Interviewer: The target is a lipocalin-like domain-containing protein from Bacteroidota, or possibly one domain of it: MKRTTCLCIVFFLALFTTSCQKNFNHYRELAYGKWELVSVDGAAPAAGEQLYFKTSTSVSLTREGIAYDGQYQFYSNVLTTYFEKYQNLYQEWRIQVMKDSLMRAVVELREMNSDTLDTGSILEYRKIPL

The starting binder is a nanobody: QVQLQESGGGLVQAGGSLRLSCAASGSGIRIINVGWYRQAPGKQRELVAHSIPNIGTDYADSVKGRFTISRDNAKNTVYLQMNSLKPEDTAVYYCNARILDADDNSNRYWGQGTQVTVSS

Predicted complex (target, then binder):
């Protein structure tokens, strides 16, 4: 029995797609909406941060009341984000948990303006109303 | 096992060009996000260029207009074309790639590095 869920998702894509990577679609579907950073390595964040996954490819980062548009993609359970106007912030995150209103991820790569930053931080976000 | 290997480094005069290659080995793999990095003696490693499928490419300000990242997915190979080289480009150059294996496990891999030396 073929996976009907892949075909339903394809109504935004070409109908002749014969393989659908469930992991990509699953995370993308769960990510849509707005998320607030609530933990960095088990502690309260030093500053507020929100992520707003607006479309299948666009995300907005809000820090200190300023929103910066960027792009994102999922490859398996790894999220890539890029924010050109926020110091070329580039991040790759491994999703550990993504269900209901919780996202927990490990930062596997973080770079700003060509500087490679230390990684390994565990970040937690809570979904919030639009 | 997935491995990355750089090649194409060497000694070149200022103003010259080099093309670095980074070949990924492994069956059924897909190269996804790719970056070139460099580290000069006594300095922190820095990003030189990214190629991120469907998002685009990005370059360090110090190399914009001179360096070009490209890829050949059929050969599982990534390139860095370096033109108008300057002595300050002297460093060990590393490729780093996120690779999906045949089971869709996603991991990053580093190459071992290739030396680029630009003489004045």
């Amino acid at each position: 029995m073929k996976r009907t869920t892949c075909l339903c998702i394809v109504f935004f894509l070409a109908l002749f797609t014969t393989s659908c990577q469930k992991n990509f679609n699953h995370y993308r579907e769960l990510a849509y909406g707005k998320w607030e950073l609530v933990s960095v390595d088990g502690a309260a964040p030093a500053a507020g941060e929100q992520l707003y996954f607006k479309t299948s490819t666009s995300v907005s980062l809000t820090r200190e009341g300023i929103a910066y548009d960027g792009q994102y993609q999922f490859y398996s359970n790894v999220l890539t984000t890029y924010f050109e106007k926020y110091q070329n912030l580039y991040q790759e995150w491994r999703i550990q948990v993504m269900k209901d209103s919780l996202m927990r991820a490990v930062v596997e790569l973080r770079e700003m303006n060509s500087d490679t930053l230390d990684t390994g931080s565990i970040l937690e976000y809570r979904k919030i109303p639009l | 096992q997935v491995q990355l290997q750089e090649s194409g480094g060497g000694l070149v005069q200022a103003g010259g060009s080099l093309r670095l290659s980074c070949a990924a080995s492994g069956s059924g793999i897909r190269i996804i996000n790719v970056g070139w990095y460099r580290q000069a003696p006594g300095k922190q490693r820095e990003l030189v260029a990214h190629s991120i499928p469907n998002i685009g490419t990005d370059y360090a300000d110090s190399v914009k207009g001179r360096f070009t990242i490209s890829r050949d997915n059929a050969k599982n190979t990534v390139y860095l074309q370096m033109n108008s080289l300057k002595p300050e480009d002297t460093a060990v150059y590393y490729c780093n790639a996120r690779i999906l294996d045949a089971d869709d496990n996603s991991n990053r891999y580093w190459g071992q590095g290739t030396q680029v030396t630009v003489s004045s």

How does it sit?

Designer: Every structure and outcome here is computed, not measured in an assay. With each chain numbered sequentially, the binder's CDR2 isoleucines, Ile52 and Ile55, lie on tyrosine-rich target strands. Its Asn33 in CDR1 hydrogen-bonds to target Thr80, Tyr90 and Glu92, while its Arg98 and Arg108 in CDR3 pair with target glutamates.

Interviewer: Does L100D improve affinity?

Designer: No, predicted affinity is steady, so the start remains the working design. Leu100 only grazes target Phe24 and Ser76, and aspartate finds no lasting partner.

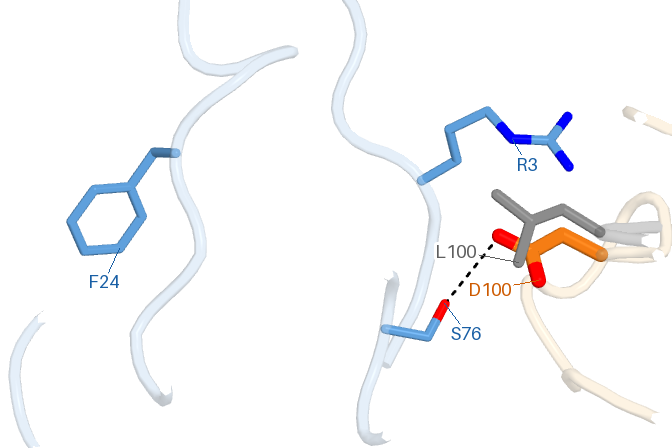
L100D with target Arg3, Phe24 and Ser76, showing the old side chain in gray, the new in orange and target residues in blue. Dashes in these pictures mark polar contacts in a single prediction; the description keeps to bonds found in a majority of the models.

Interviewer: Does the R98Q/R108N variant hold on more tightly?

Designer: Seemingly not; its predicted grip loosens greatly. Both arginines form salt bridges with target Glu92, and binder Arg98 also reaches target Glu108. The neutral replacements leave no reliable pose, suggesting that this acidic patch needs a positive partner.

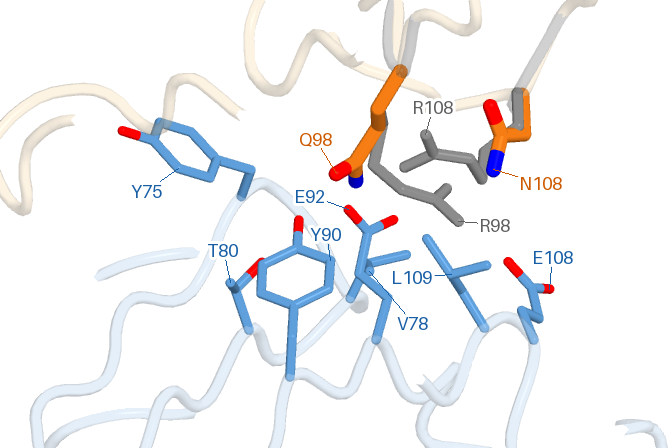
R98Q/R108N laid onto the earlier pose, with target Glu92 and Glu108.

Interviewer: What does I55P do to binding?

Designer: Predicted binding becomes weaker. Ile55 rests against target Gln71, Tyr72, Gln73 and Tyr82, whereas proline keeps no stable contact. Its compact, rigid ring probably cannot cover that surface.

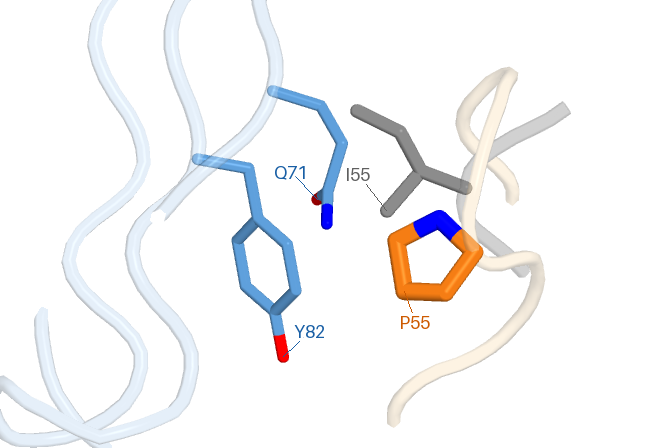
I55P with target Gln71 and Tyr82, the old binder laid onto the new pose.

Interviewer: Is L100D/A102G affinity-enhancing, reducing or neutral?

Designer: Enhancing, by prediction, and it becomes the working design. Asp100 now forms a salt bridge with target Arg3, and touches and hydrogen-bonds to target Tyr75. Position 102 has no lasting contact either way. Since L100D alone is neutral, glycine's flexibility may let the aspartate reach these partners.

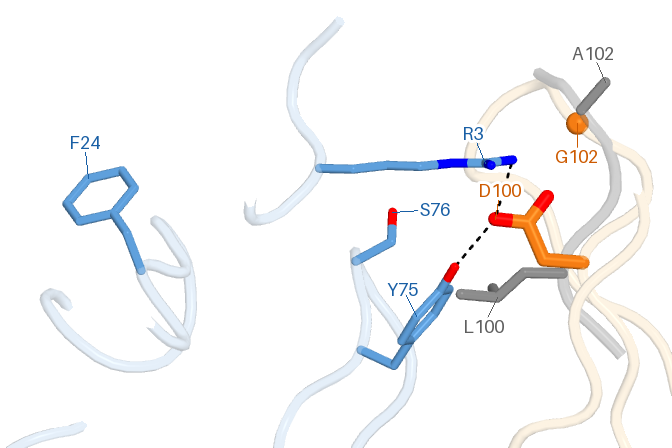
L100D/A102G with target Arg3 and Tyr75.

Interviewer: Would skipping N33L/S106R mean missing a better binder?

Designer: No, predicted binding declines sharply. Leucine cannot reproduce Asn33's side-chain hydrogen bonds, and arginine replaces a serine whose backbone bonds to the positively charged target Arg94. Either edit could hurt, and there is no dependable pose to examine.

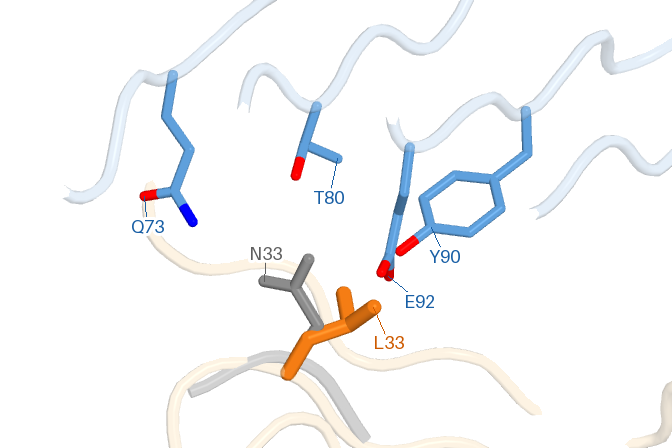
N33L laid onto the earlier pose, with target Thr80, Tyr90 and Glu92.

Interviewer: Is the N33L/R98G variant a stronger binder?

Designer: No, it is predicted to be far weaker, with its placement uncertain. Binder Asn33 and Arg98 both engage target Glu92, and neither replacement has a polar side chain. That plausibly dismantles the central network, though the edits' shares cannot be separated.

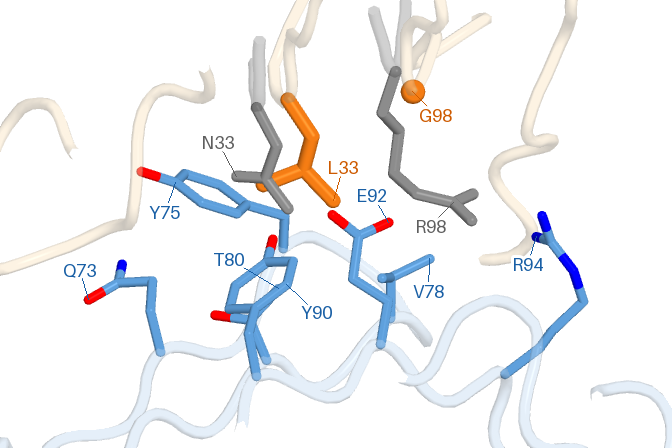
N33L/R98G with target Thr80, Tyr90 and Glu92.

Interviewer: Can you tell me whether D100K improves affinity?

Designer: Predicted affinity drops steeply, and no convincing pose emerges. Asp100 pairs with target Arg3 and bonds to target Tyr75, so reversing its charge probably turns attraction into repulsion.

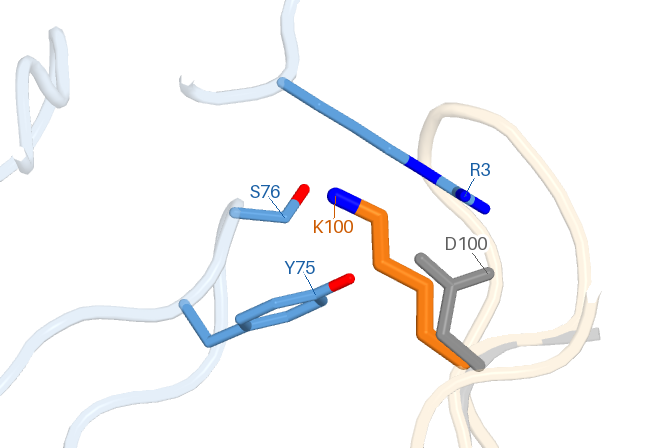
D100K laid onto the earlier pose, with target Arg3 and Tyr75.

Interviewer: Does R30F/S106Y/N107Y grip more tightly?

Designer: Seemingly not; its modelled grip stays similar, and it is not kept. Phe30 retains Arg30's packing against target Tyr75 but loses the hydrogen bond. Tyr106 trades a backbone bond to target Arg94 for contact with target Tyr75, Ser76 and Val78, while position 107 stays peripheral. Gains and losses may cancel.

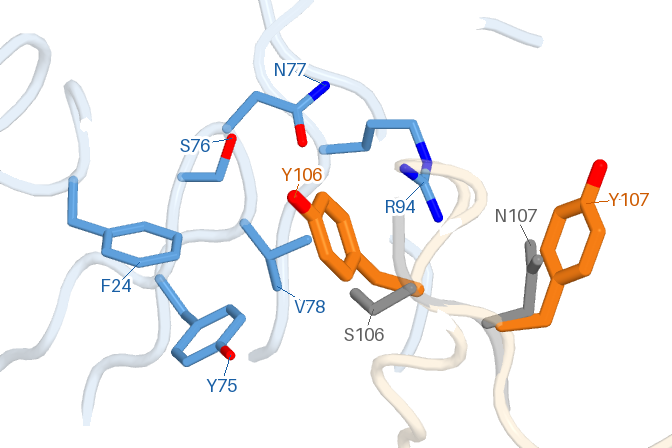
S106Y/N107Y with target Tyr75, Ser76, Val78 and Arg94.

Interviewer: What consequence does H50R have?

Designer: Predicted binding becomes stronger, and the edit is carried forward. His50 lies against target Tyr82 and Tyr90. Arginine keeps the Tyr90 contact and adds a salt bridge with target Glu111. Its long stem and charged tip seem suited to an aromatic surface beside an acid.

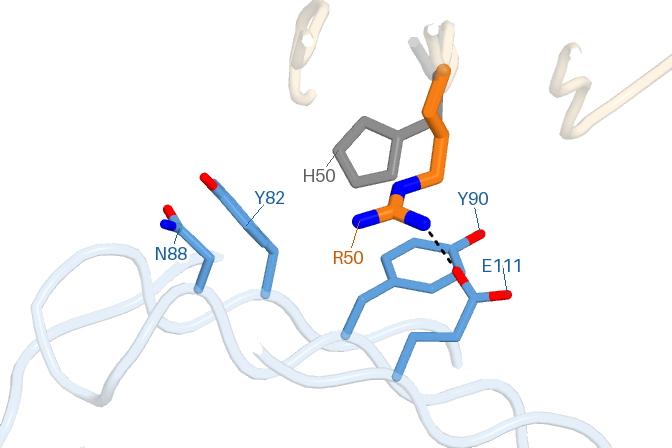
H50R with target Tyr82, Tyr90 and Glu111.

Interviewer: How would you categorise I32L/D58W/S106W?

Designer: As affinity-enhancing in the predictions, making it the working design. Leu32 stays on target Tyr75. Position 58 leaves target Tyr82 for Asn88, Asn113 and Ser114. Trp106 keeps the backbone bond to target Arg94 and adds packing against target Tyr75 and Ser76. The broad rings plausibly cover more surface, but no single edit can be credited. The pose also shifts, and binder Asp100 loses its contacts with target Tyr75.

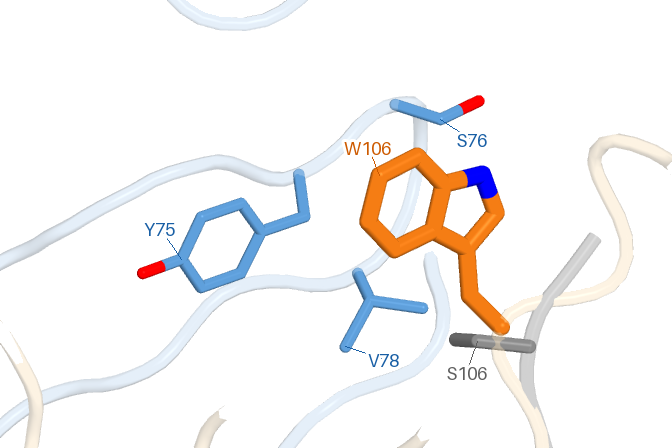
S106W with target Tyr75, Ser76 and Val78.

Interviewer: Would leaving out R50H/W58N cost us a better binder?

Designer: No, predicted binding declines. Arg50 by now bridges target Glu92 and Glu111, and histidine replaces those salt bridges with just a hydrogen bond to Glu111. Asn58 sits on target Tyr82, giving up the tryptophan's patch. Both losses may contribute.

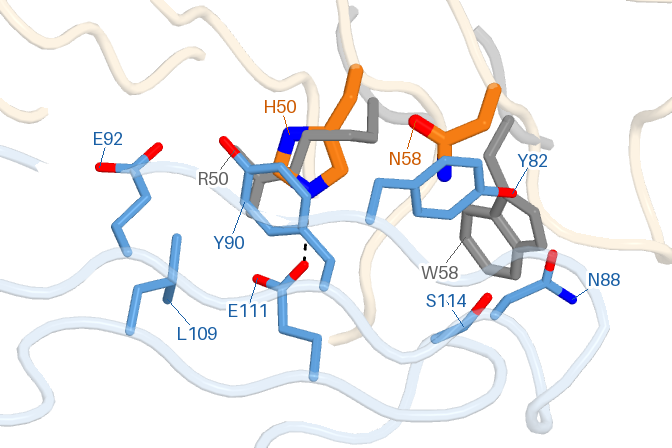
R50H/W58N with target Tyr82, Asn88, Glu92 and Glu111.

Interviewer: Is R50V/R98K a stronger binder?

Designer: No, it is computed to be much weaker. Val50 still touches target Tyr90 but forms no salt bridges. Lys98 preserves those to target Glu92 and Glu108, though it leaves target Val78. Lost charge at 50 is a likely factor, but lysine may also substitute imperfectly for arginine.

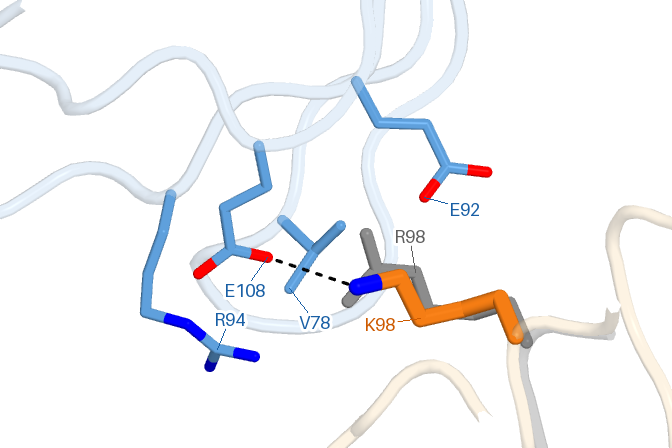
R98K with target Val78, Glu92 and Glu108.

Interviewer: Does G102E improve affinity?

Designer: No, expected affinity is steady, so glycine stays. It merely brushes target Lys2 and Arg3, and glutamate establishes no lasting pairing with either, despite their opposite charge.

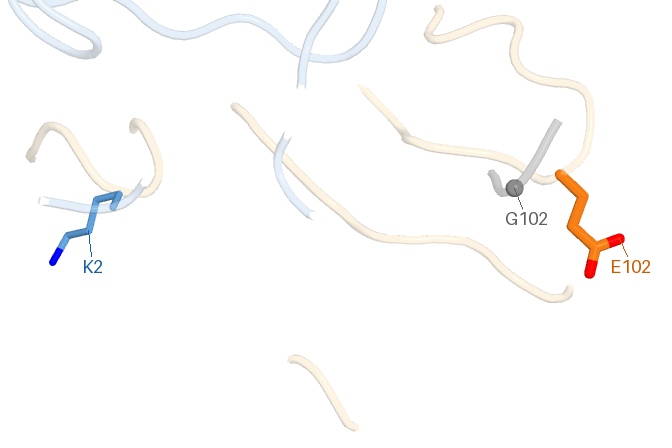
G102E with target Lys2.

Interviewer: Does D104V hold the target more tightly?

Designer: Apparently not; the predicted grip is similar, and aspartate stays. Valine loses the hydrogen bond to target Ser76 and only skims that residue and neighbouring Asn77. Binder Trp106 also loses its backbone bond to target Arg94, so both bonds seem dispensable.

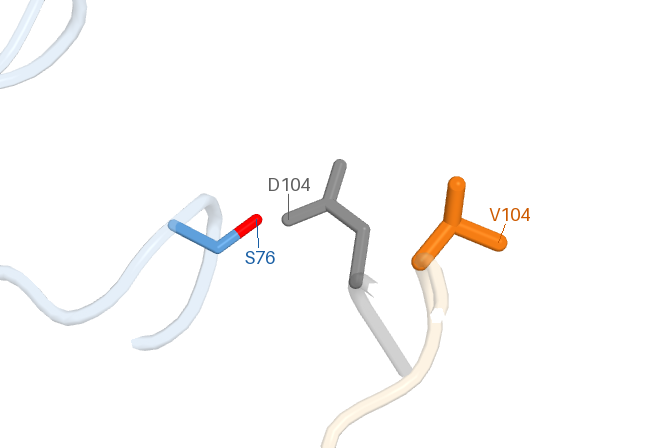
D104V with target Ser76.

Interviewer: How does L32V/W58T/R98Y affect binding?

Designer: Predicted binding becomes much weaker. Val32 still meets target Tyr75, but Thr58 gives up the tryptophan's packing. Tyr98 hydrogen-bonds to target Glu108 without arginine's salt bridges. Lost charge and lost coverage are both plausible causes.

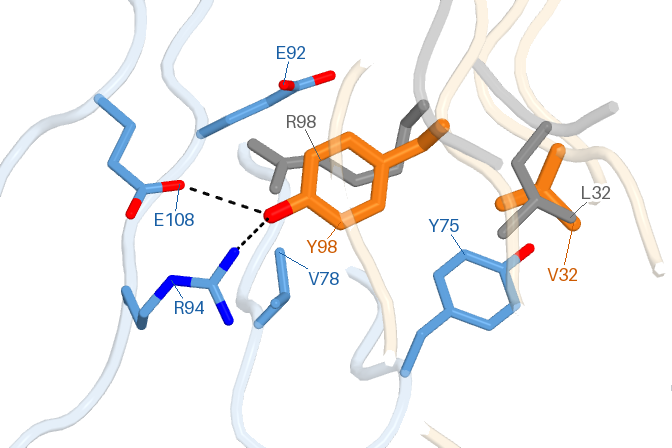
R98Y/L32V with target Tyr75, Glu92 and Glu108.

Interviewer: Categorise R50M: enhancing, reducing or neutral?

Designer: Affinity-reducing, by prediction. Methionine keeps the contact with target Tyr90 but cannot form salt bridges with target Glu92 and Glu111. This single edit suggests that length and packing at 50 do not make up for charge.

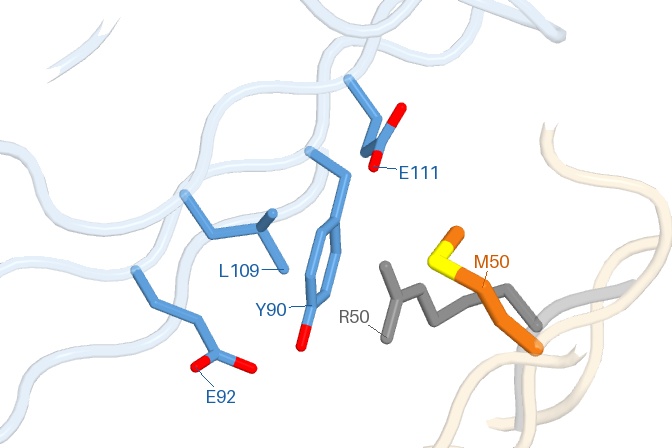
R50M with target Tyr90, Glu92 and Glu111.

Interviewer: Would passing over S27R mean missing a better binder?

Designer: No, it is expected to bind about the same, and serine stays. Neither side chain has a persistent target contact from this CDR1 position, so the added charge apparently goes unused.

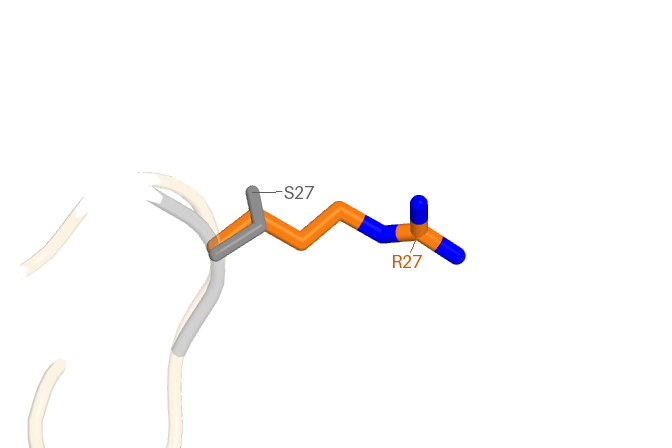
S27R, with no target residue close enough to be drawn.

Interviewer: Is the I52R/I55Y variant a stronger binder?

Designer: No, it is predicted to be far weaker. Arg52 keeps isoleucine's contacts with target Tyr82 and Tyr90, and Tyr55 adds hydrogen bonds to target Gln73 and Thr80, so the local contacts do not explain the drop. Larger side chains may disturb the fit elsewhere: binder Leu32 leaves target Tyr75, and binder Asn33 and Leu47 lose hydrogen bonds to target Thr80 and Ser114, respectively.

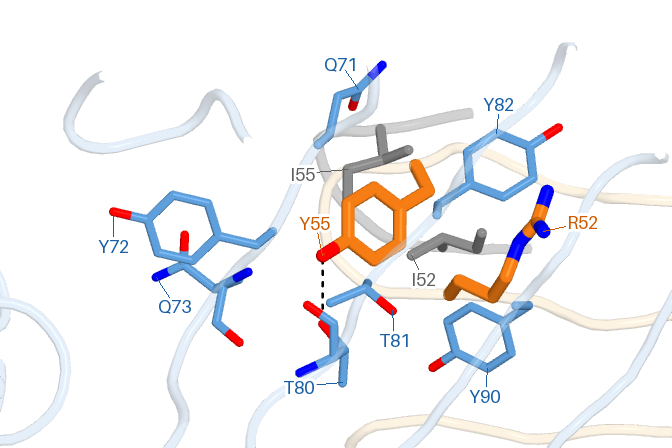
I52R/I55Y with target Gln73, Thr80, Tyr82 and Tyr90.

Interviewer: Which design is best overall?

Designer: The one carrying I32L/H50R/D58W/L100D/A102G/S106W, which has a confidently modelled interface and is predicted to bind far better than the start.

Its sequence is: QVQLQESGGGLVQAGGSLRLSCAASGSGIRILNVGWYRQAPGKQRELVARSIPNIGTWYADSVKGRFTISRDNAKNTVYLQMNSLKPEDTAVYYCNARIDDGDDNWNRYWGQGTQVTVSS

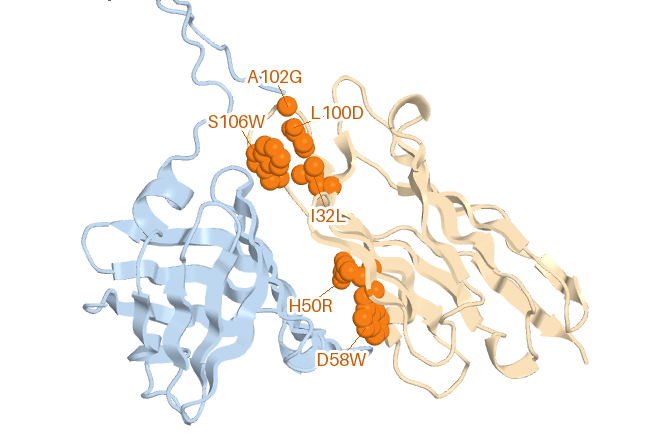
The whole final complex, with the target pale blue, the binder pale orange and side chains that differ from the start as orange spheres.

Interviewer: What does this target want from a binder?

Designer: The predictions favor positive charge facing target Glu92, Glu108 and Glu111, supplied by arginines at binder positions 50 and 98, with the binder's Asn33 hydrogen-bonding alongside. Around that centre, they favor aliphatic side chains at binder positions 32, 52 and 55 against the target's tyrosines. In the binder, tryptophans at 58 and 106 are favored as a set with Leu32, and Asp100 in company with Gly102, while positions 27, 102 and 104 tolerate the single edits tried.

They argue against removing the central arginines, placing lysine at 100 near target Arg3, putting proline at 55, or enlarging 52 and 55 together. Added contacts in one place can come at the expense of the fit elsewhere.